# Shaping a nanobody interface against FlhE

The target is FlhE from Enterobacterales: MSKPYLAGLLLISPWALAASGSWSSESFGGTMTRGQQSVKSKPLQSPSPLPPGARATTVHWKIKTDGLTPSGLRIRLCNAARCVRLAGWAGEMPLPAGIAPEGPFRFEYHASEAGTLRSPVTILSNQLTVSYHSSH

The starting nanobody is: QVQLVESGGGLVQAGGSLRLSCAASGFTSSINLMYWYRQAPGKEREWVAAINLGDGDTEYADSVKGRFTISRDNAKNTVYLQMNSLKPEDTAVYYCYVLVDRDYWGQGTQVTVSA

Structure prediction before any mutation:
Amino acid sequence: MSKPYLAGLLLISPWALAASGSWSSESFGGTMTRGQQSVKSKPLQSPSPLPPGARATTVHWKIKTDGLTPSGLRIRLCNAARCVRLAGWAGEMPLPAGIAPEGPFRFEYHASEAGTLRSPVTILSNQLTVSYHSSH
Amino acid sequence: QVQLVESGGGLVQAGGSLRLSCAASGFTSSINLMYWYRQAPGKEREWVAAINLGDGDTEYADSVKGRFTISRDNAKNTVYLQMNSLKPEDTAVYYCYVLVDRDYWGQGTQVTVSA
């Protein structure tokens, strides 16, 4: 990154530059054929290392499906340490503090109805965009 | 313009093999996932197989698992569906599909499996 300018103060220092960025990834989600059974997506992670000290700010997701939405659909976004609940097939939300922004993440899908679903749901893709802020 | 062009369909006896091709052109954005679908007469279109073009990961519908293999040739910008141990139930029009900013479908290629 080229620096457009430095302000003319004794306090001018590139050490205080803040940066924002994002990464996006897309994977297969799986096929839901039975209720009360979790289906995990393939992992999603940053394609490149993130700047040191990067902290997650928000996540955006877009899930493309084929089939009817099952009763009691629950969607979570998980890393190794914790999960957050997502509302619906697409959206945006803040990530709780302390969630590592680079991944790997997985989507987890669950339907509360019992037995074989009336209509199987294929998760054609789950797109994830993670925004982050880095103080460098 | 985005174009998806399928080829390789035809008539084959049960137990035989066919290889379908899907050539993609005209995309301004990267294609991440490519899919094969099929539609038999009087039935709804159903998903068959998918490939992640970045890492080569694949997924299959249960009805074709172990018989069909999806692959990519990066040099030819082409995705393939190798169909082995074909059954009459595999008779359908096979479509290539991508999801980028919106849905893009190919024109389809007919596969007919005779008993």

All structures and binding effects here are computed, and none has been measured. Residues are numbered sequentially along each chain, without an antibody numbering scheme.

The site on FlhE includes strand residues E26, S27, T31, K64, D66, T122, L124 and S125, and loop residues F28 and K42. At the start, the target's F28 ring is surrounded by the binder's L33, Y35, A50, N52 and E59. Binder D57 and E59 form salt bridges with target K42, while binder L99 and D103 meet target K64. Binder N32 and Y35 hydrogen-bond to target E26 and the L124 backbone, respectively, and framework W47 rests on target T122.

Each design is made from, and compared with, the best so far, called the reference.

## CDR1 and its neighbors around target F28 and L124

For N52P with D103Q, the model predicts impaired binding. In the reference, N52 of CDR2 lies against target F28 and D103 of CDR3 pairs with target K64, but the variant cannot be placed reliably. Proline restricts the backbone and glutamine removes a charge, so either could be responsible. The starting design remains the reference.

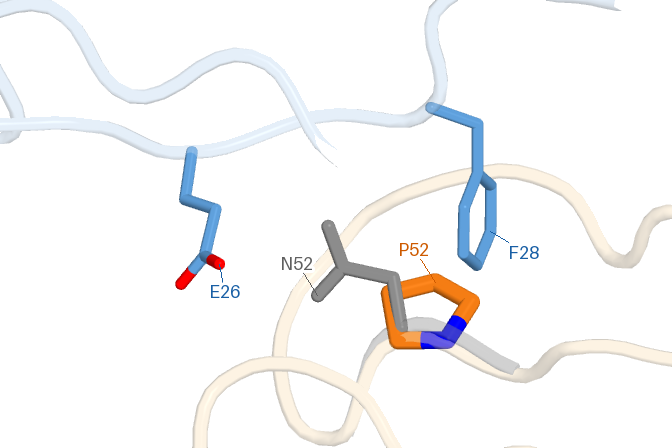
N52P is overlaid on the earlier pose, with the old side chain gray, the new one orange, and target E26 and F28 blue. Each close-up shows one of several predicted models, with close polar atoms joined by dashes; the discussion ignores those that don't recur across predictions.

When it comes to L33F with I51F, predicted binding gets better. In CDR1, F33 meets target E26, F28 and S125 as leucine did, and its broader ring may cover them more fully. In CDR2, F51 loses isoleucine's marginal contact with target F28, and elsewhere binder D103 loses its salt bridge. Neither change can be credited alone, and both pass into the new reference.

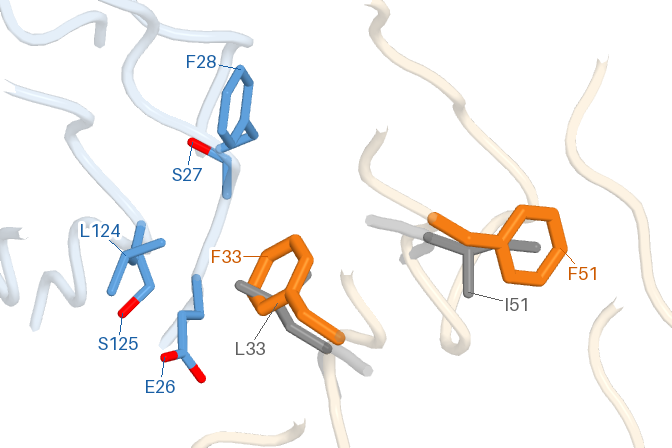
L33F and I51F are shown with target E26, S27, F28, L124 and S125.

The model estimates that Y35F greatly diminishes binding. This CDR1 tyrosine rests against target L124 and hydrogen-bonds to its backbone. Phenylalanine lacks only the hydroxyl, yet no dependable pose remains, which suggests that the hydrogen bond helps anchor the binder.

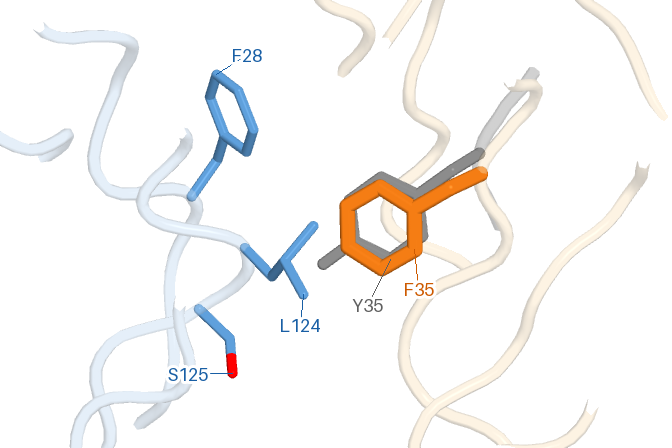
Y35F is shown with target F28, L124 and S125.

Computed affinity after T58A with L99S turns out about the same. In CDR2, alanine gives up threonine's faint contact with target K42, while in CDR3 serine still reaches target K64, as leucine did. The smaller side chains seem tolerated together, but they are not carried forward.

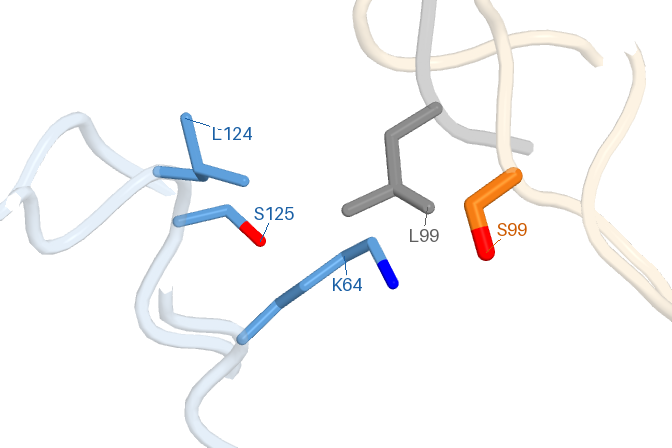
L99S is shown with target K64, L124 and S125.

For Y35L, the prediction is severely impaired binding. Leucine is hydrophobic enough to suit target L124, but its side chain cannot replace tyrosine's hydrogen bond to the backbone there. That loss may be why the model finds no convincing placement.

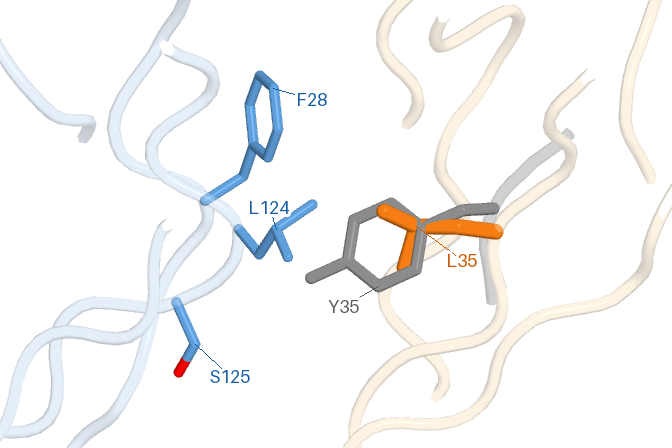
Y35L is shown with target F28, L124 and S125.

## The flanks at target K64 and K42

With D103F, modelled binding gets much worse. Binder D103 has no steady target contact in the current reference, so the contacts do not explain why an aromatic ring here leaves the complex uncertain.

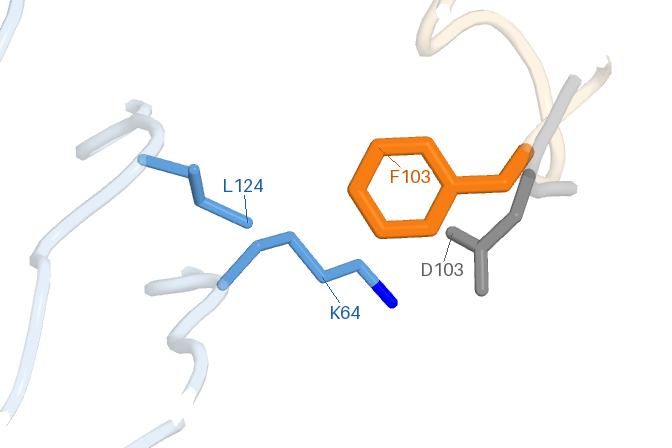
D103F is shown with target K64 and L124.

The model estimates that E59S sharply diminishes binding. In CDR2, E59 lies along target F28 and forms a salt bridge with target K42, whereas the variant has no reliable pose. Serine, short and neutral, probably does neither job.

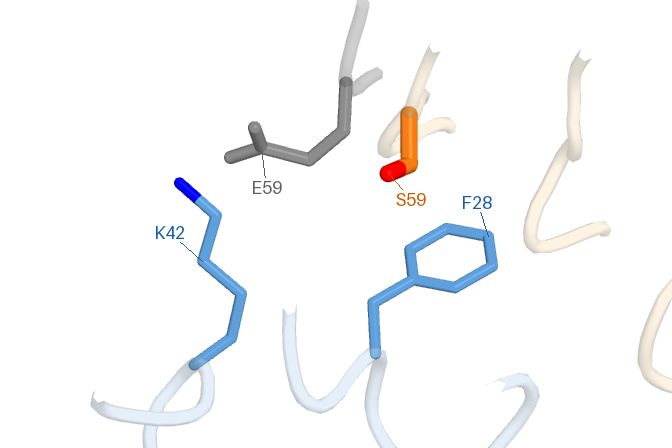
E59S is shown with target F28 and K42.

Predicted affinity after L99Y turns out higher. Tyrosine sits against target K64 as leucine did, and binder D103 regains its salt bridge with that lysine. An aromatic face can support a lysine's long side chain, and here it may hold the charged tip near the aspartate. L99Y joins the reference.

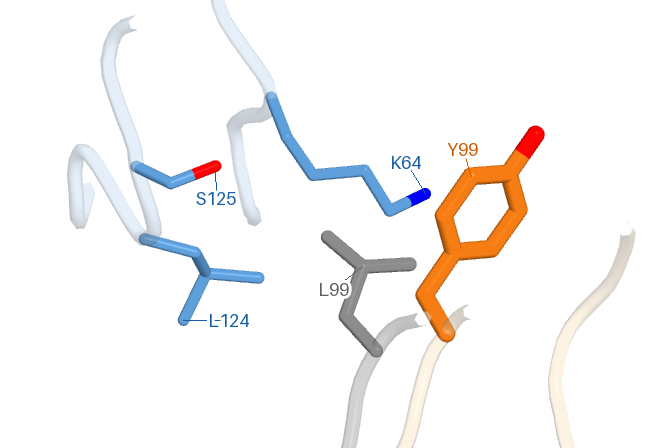
L99Y is shown with target K64, L124 and S125.

## CDR1 and CDR2 across the center of the site

For Y35H with T58V, the model predicts greatly impaired binding. In the reference, Y35 hydrogen-bonds to the backbone of target L124 and T58 only grazes target F28 and K42; the variant's placement is uncertain. Histidine may be too short to stand in for tyrosine, although valine could share the blame.

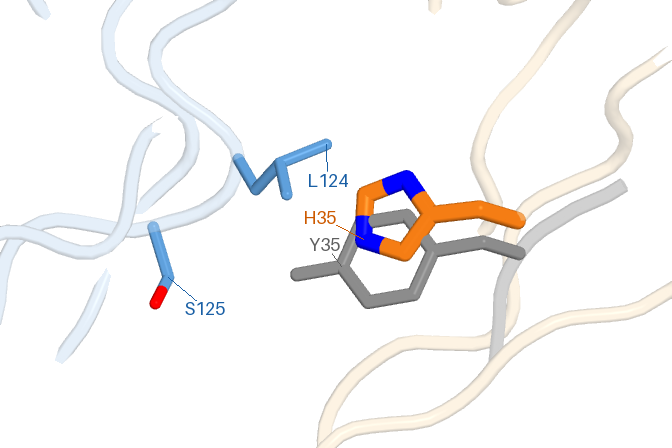
Y35H is shown with target L124 and S125.

With T58H, predicted binding stays about where it was. Histidine, like threonine, only brushes target F28 and K42, so this side chain seems to contribute little. The reference keeps T58.

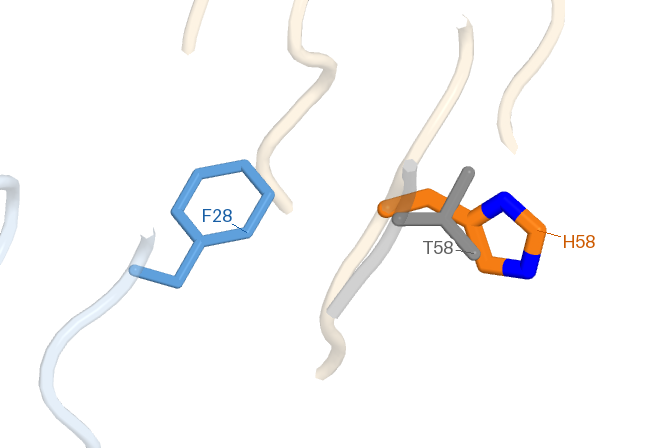
T58H is shown with target F28.

By the model's estimate, F33D with D103E strongly diminishes binding. In the reference, F33 covers target E26, S27, F28 and S125, and D103 pairs with target K64. No trustworthy pose emerges for the variant. Aspartate replaces the ring with a negative charge that may repel target E26, while glutamate keeps the charge at 103 but alters its reach. Their effects cannot be separated.

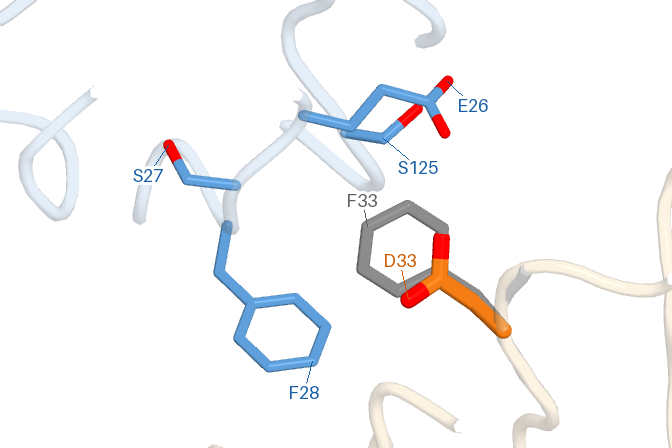
F33D is overlaid on the earlier pose beside target E26, S27, F28 and S125.

Computed affinity after A50I with D57N turns out much lower. Both original CDR2 residues touch target F28, and D57 also pairs with target K42. The variant has no well-defined placement, perhaps because branched isoleucine crowds the ring, because asparagine lacks the charge, or both.

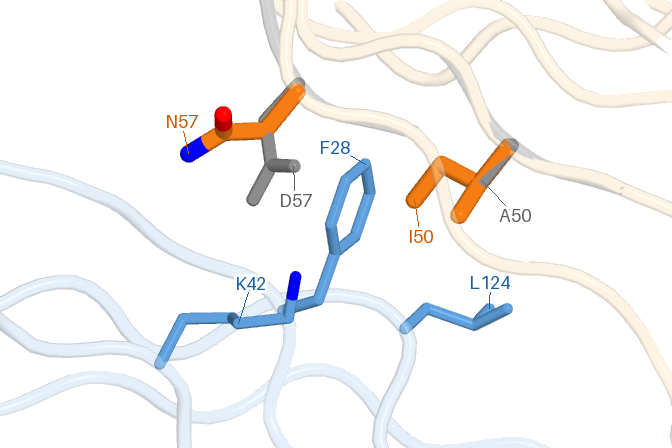
A50I and D57N are overlaid on the earlier pose beside target F28, K42 and L124.

For D57S with Y97F, the model predicts essentially unaltered binding. Serine loses the contact with target F28 and the salt bridge to target K42. In CDR3, Y97 skims target K64 and L124, and F97 only the latter. Target F28 also loses contact with binder F33 and N52 but gains binder W47. The D57 salt bridge thus seems dispensable in this pairing, possibly because the packing shifts. Neither change is kept.

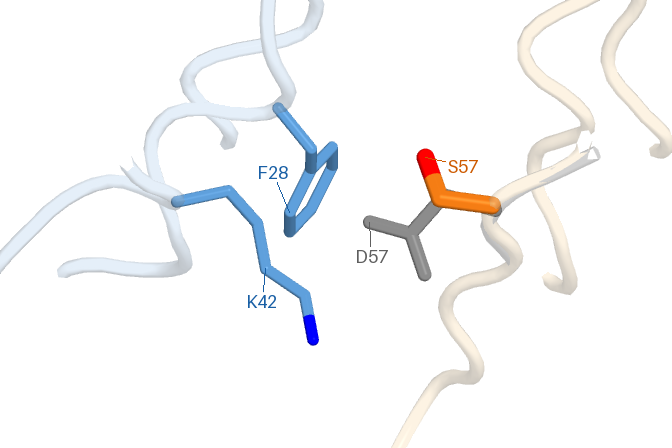
D57S is shown with target F28 and K42.

## Side-chain fit against target K64, L124 and F28

When it comes to Y99N, predicted binding gets worse. Asparagine still meets target K64, as leucine, serine and tyrosine all do. Reaching the lysine is apparently only part of the task, and tyrosine's broad ring probably supports it better.

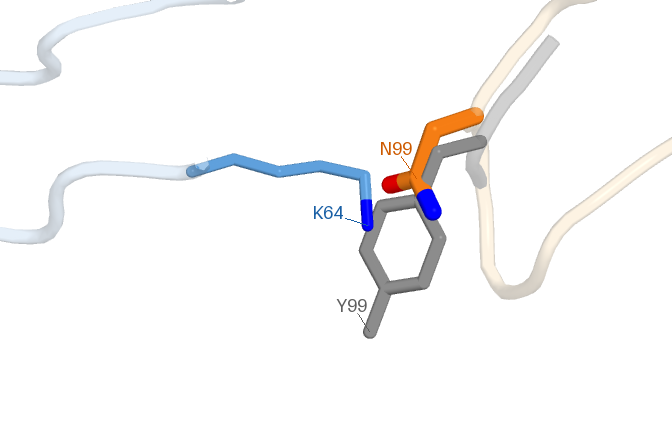
Y99N is shown with target K64.

The model estimates that F33I diminishes binding. Isoleucine keeps contact with target E26 and F28 but loses S27 and S125. The binder's framework Y37 also loses the hydrogen bond and packing it has with target D66 in the reference. This single change suggests that the ring both covers more surface and helps seat the binder.

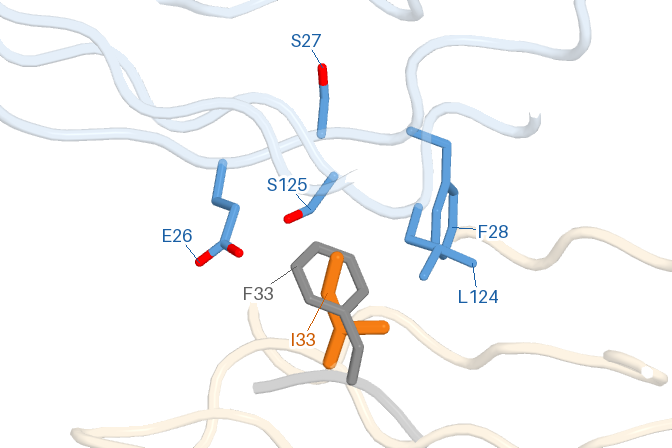
F33I is shown with target E26, S27, F28, L124 and S125.

Predicted affinity after Y35L, now in the reference containing Y99, turns out far lower. Tyrosine's hydrogen bond to the backbone of target L124 is again unavailable, and the pose is again uncertain. The gain in CDR3 does not appear to compensate.

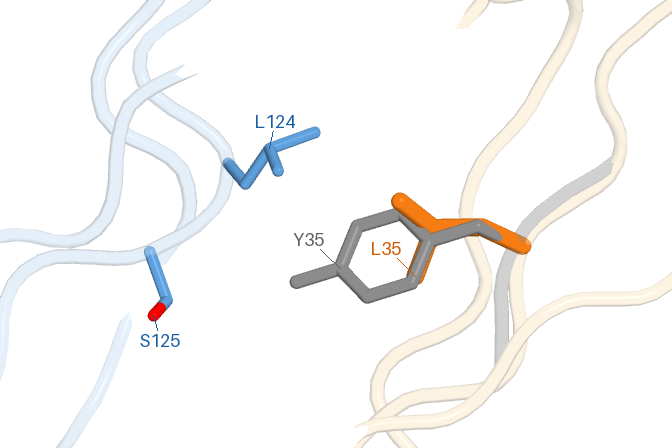
Y35L is overlaid on the earlier pose beside target L124 and S125.

For A50G, the model predicts greatly improved binding. Alanine presses against target F28, whereas glycine hardly reaches it. Binder N52 gains a hydrogen bond to the backbone of target E26, and the backbone of binder T58 gains one to target K42. Removing a methyl group may give CDR2 the room or flexibility to settle closer, trading a small contact for polar ones. A50G joins the reference.

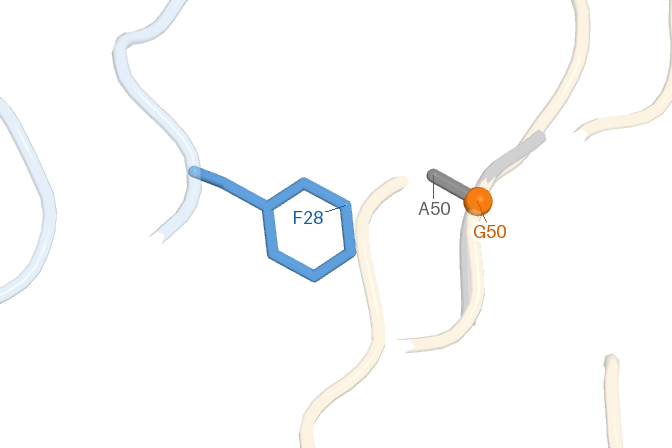
A50G is shown with target F28.

## The whole interface

The best design carries L33F, A50G, I51F and L99Y, and is predicted to bind far better than the start, with a confidently modelled interface: QVQLVESGGGLVQAGGSLRLSCAASGFTSSINFMYWYRQAPGKEREWVAGFNLGDGDTEYADSVKGRFTISRDNAKNTVYLQMNSLKPEDTAVYYCYVYVDRDYWGQGTQVTVSA

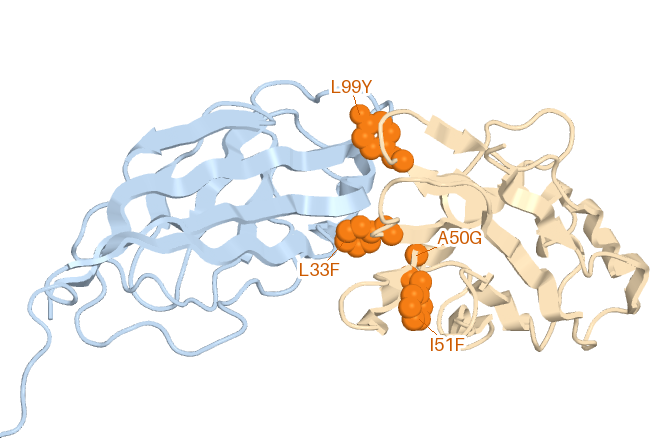
The final complex shows FlhE in pale blue and the nanobody in pale orange, with the changed side chains as orange spheres.

The predictions favor a binder with tyrosine at 35 to hydrogen-bond to the backbone of target L124, phenylalanine at 33 to span target E26 to F28 and S125, and glutamate at 59 to reach both target F28 and K42. At target K64, they favor tyrosine at 99 alongside aspartate at 103. At binder position 50 they favor glycine, which probably leaves room for target F28.

Binder position 58 tolerates alanine or histidine in the designs tried, and D57S and Y97F are tolerated together. The contribution of F51 remains unresolved. The predictions argue against replacing binder Y35, trading E59 for a short neutral residue, removing the rings at 33 or 99, or putting phenylalanine at 103. Bulk at 50, proline at 52 and negative charge at 33 also look unfavorable, though each appears only alongside another change.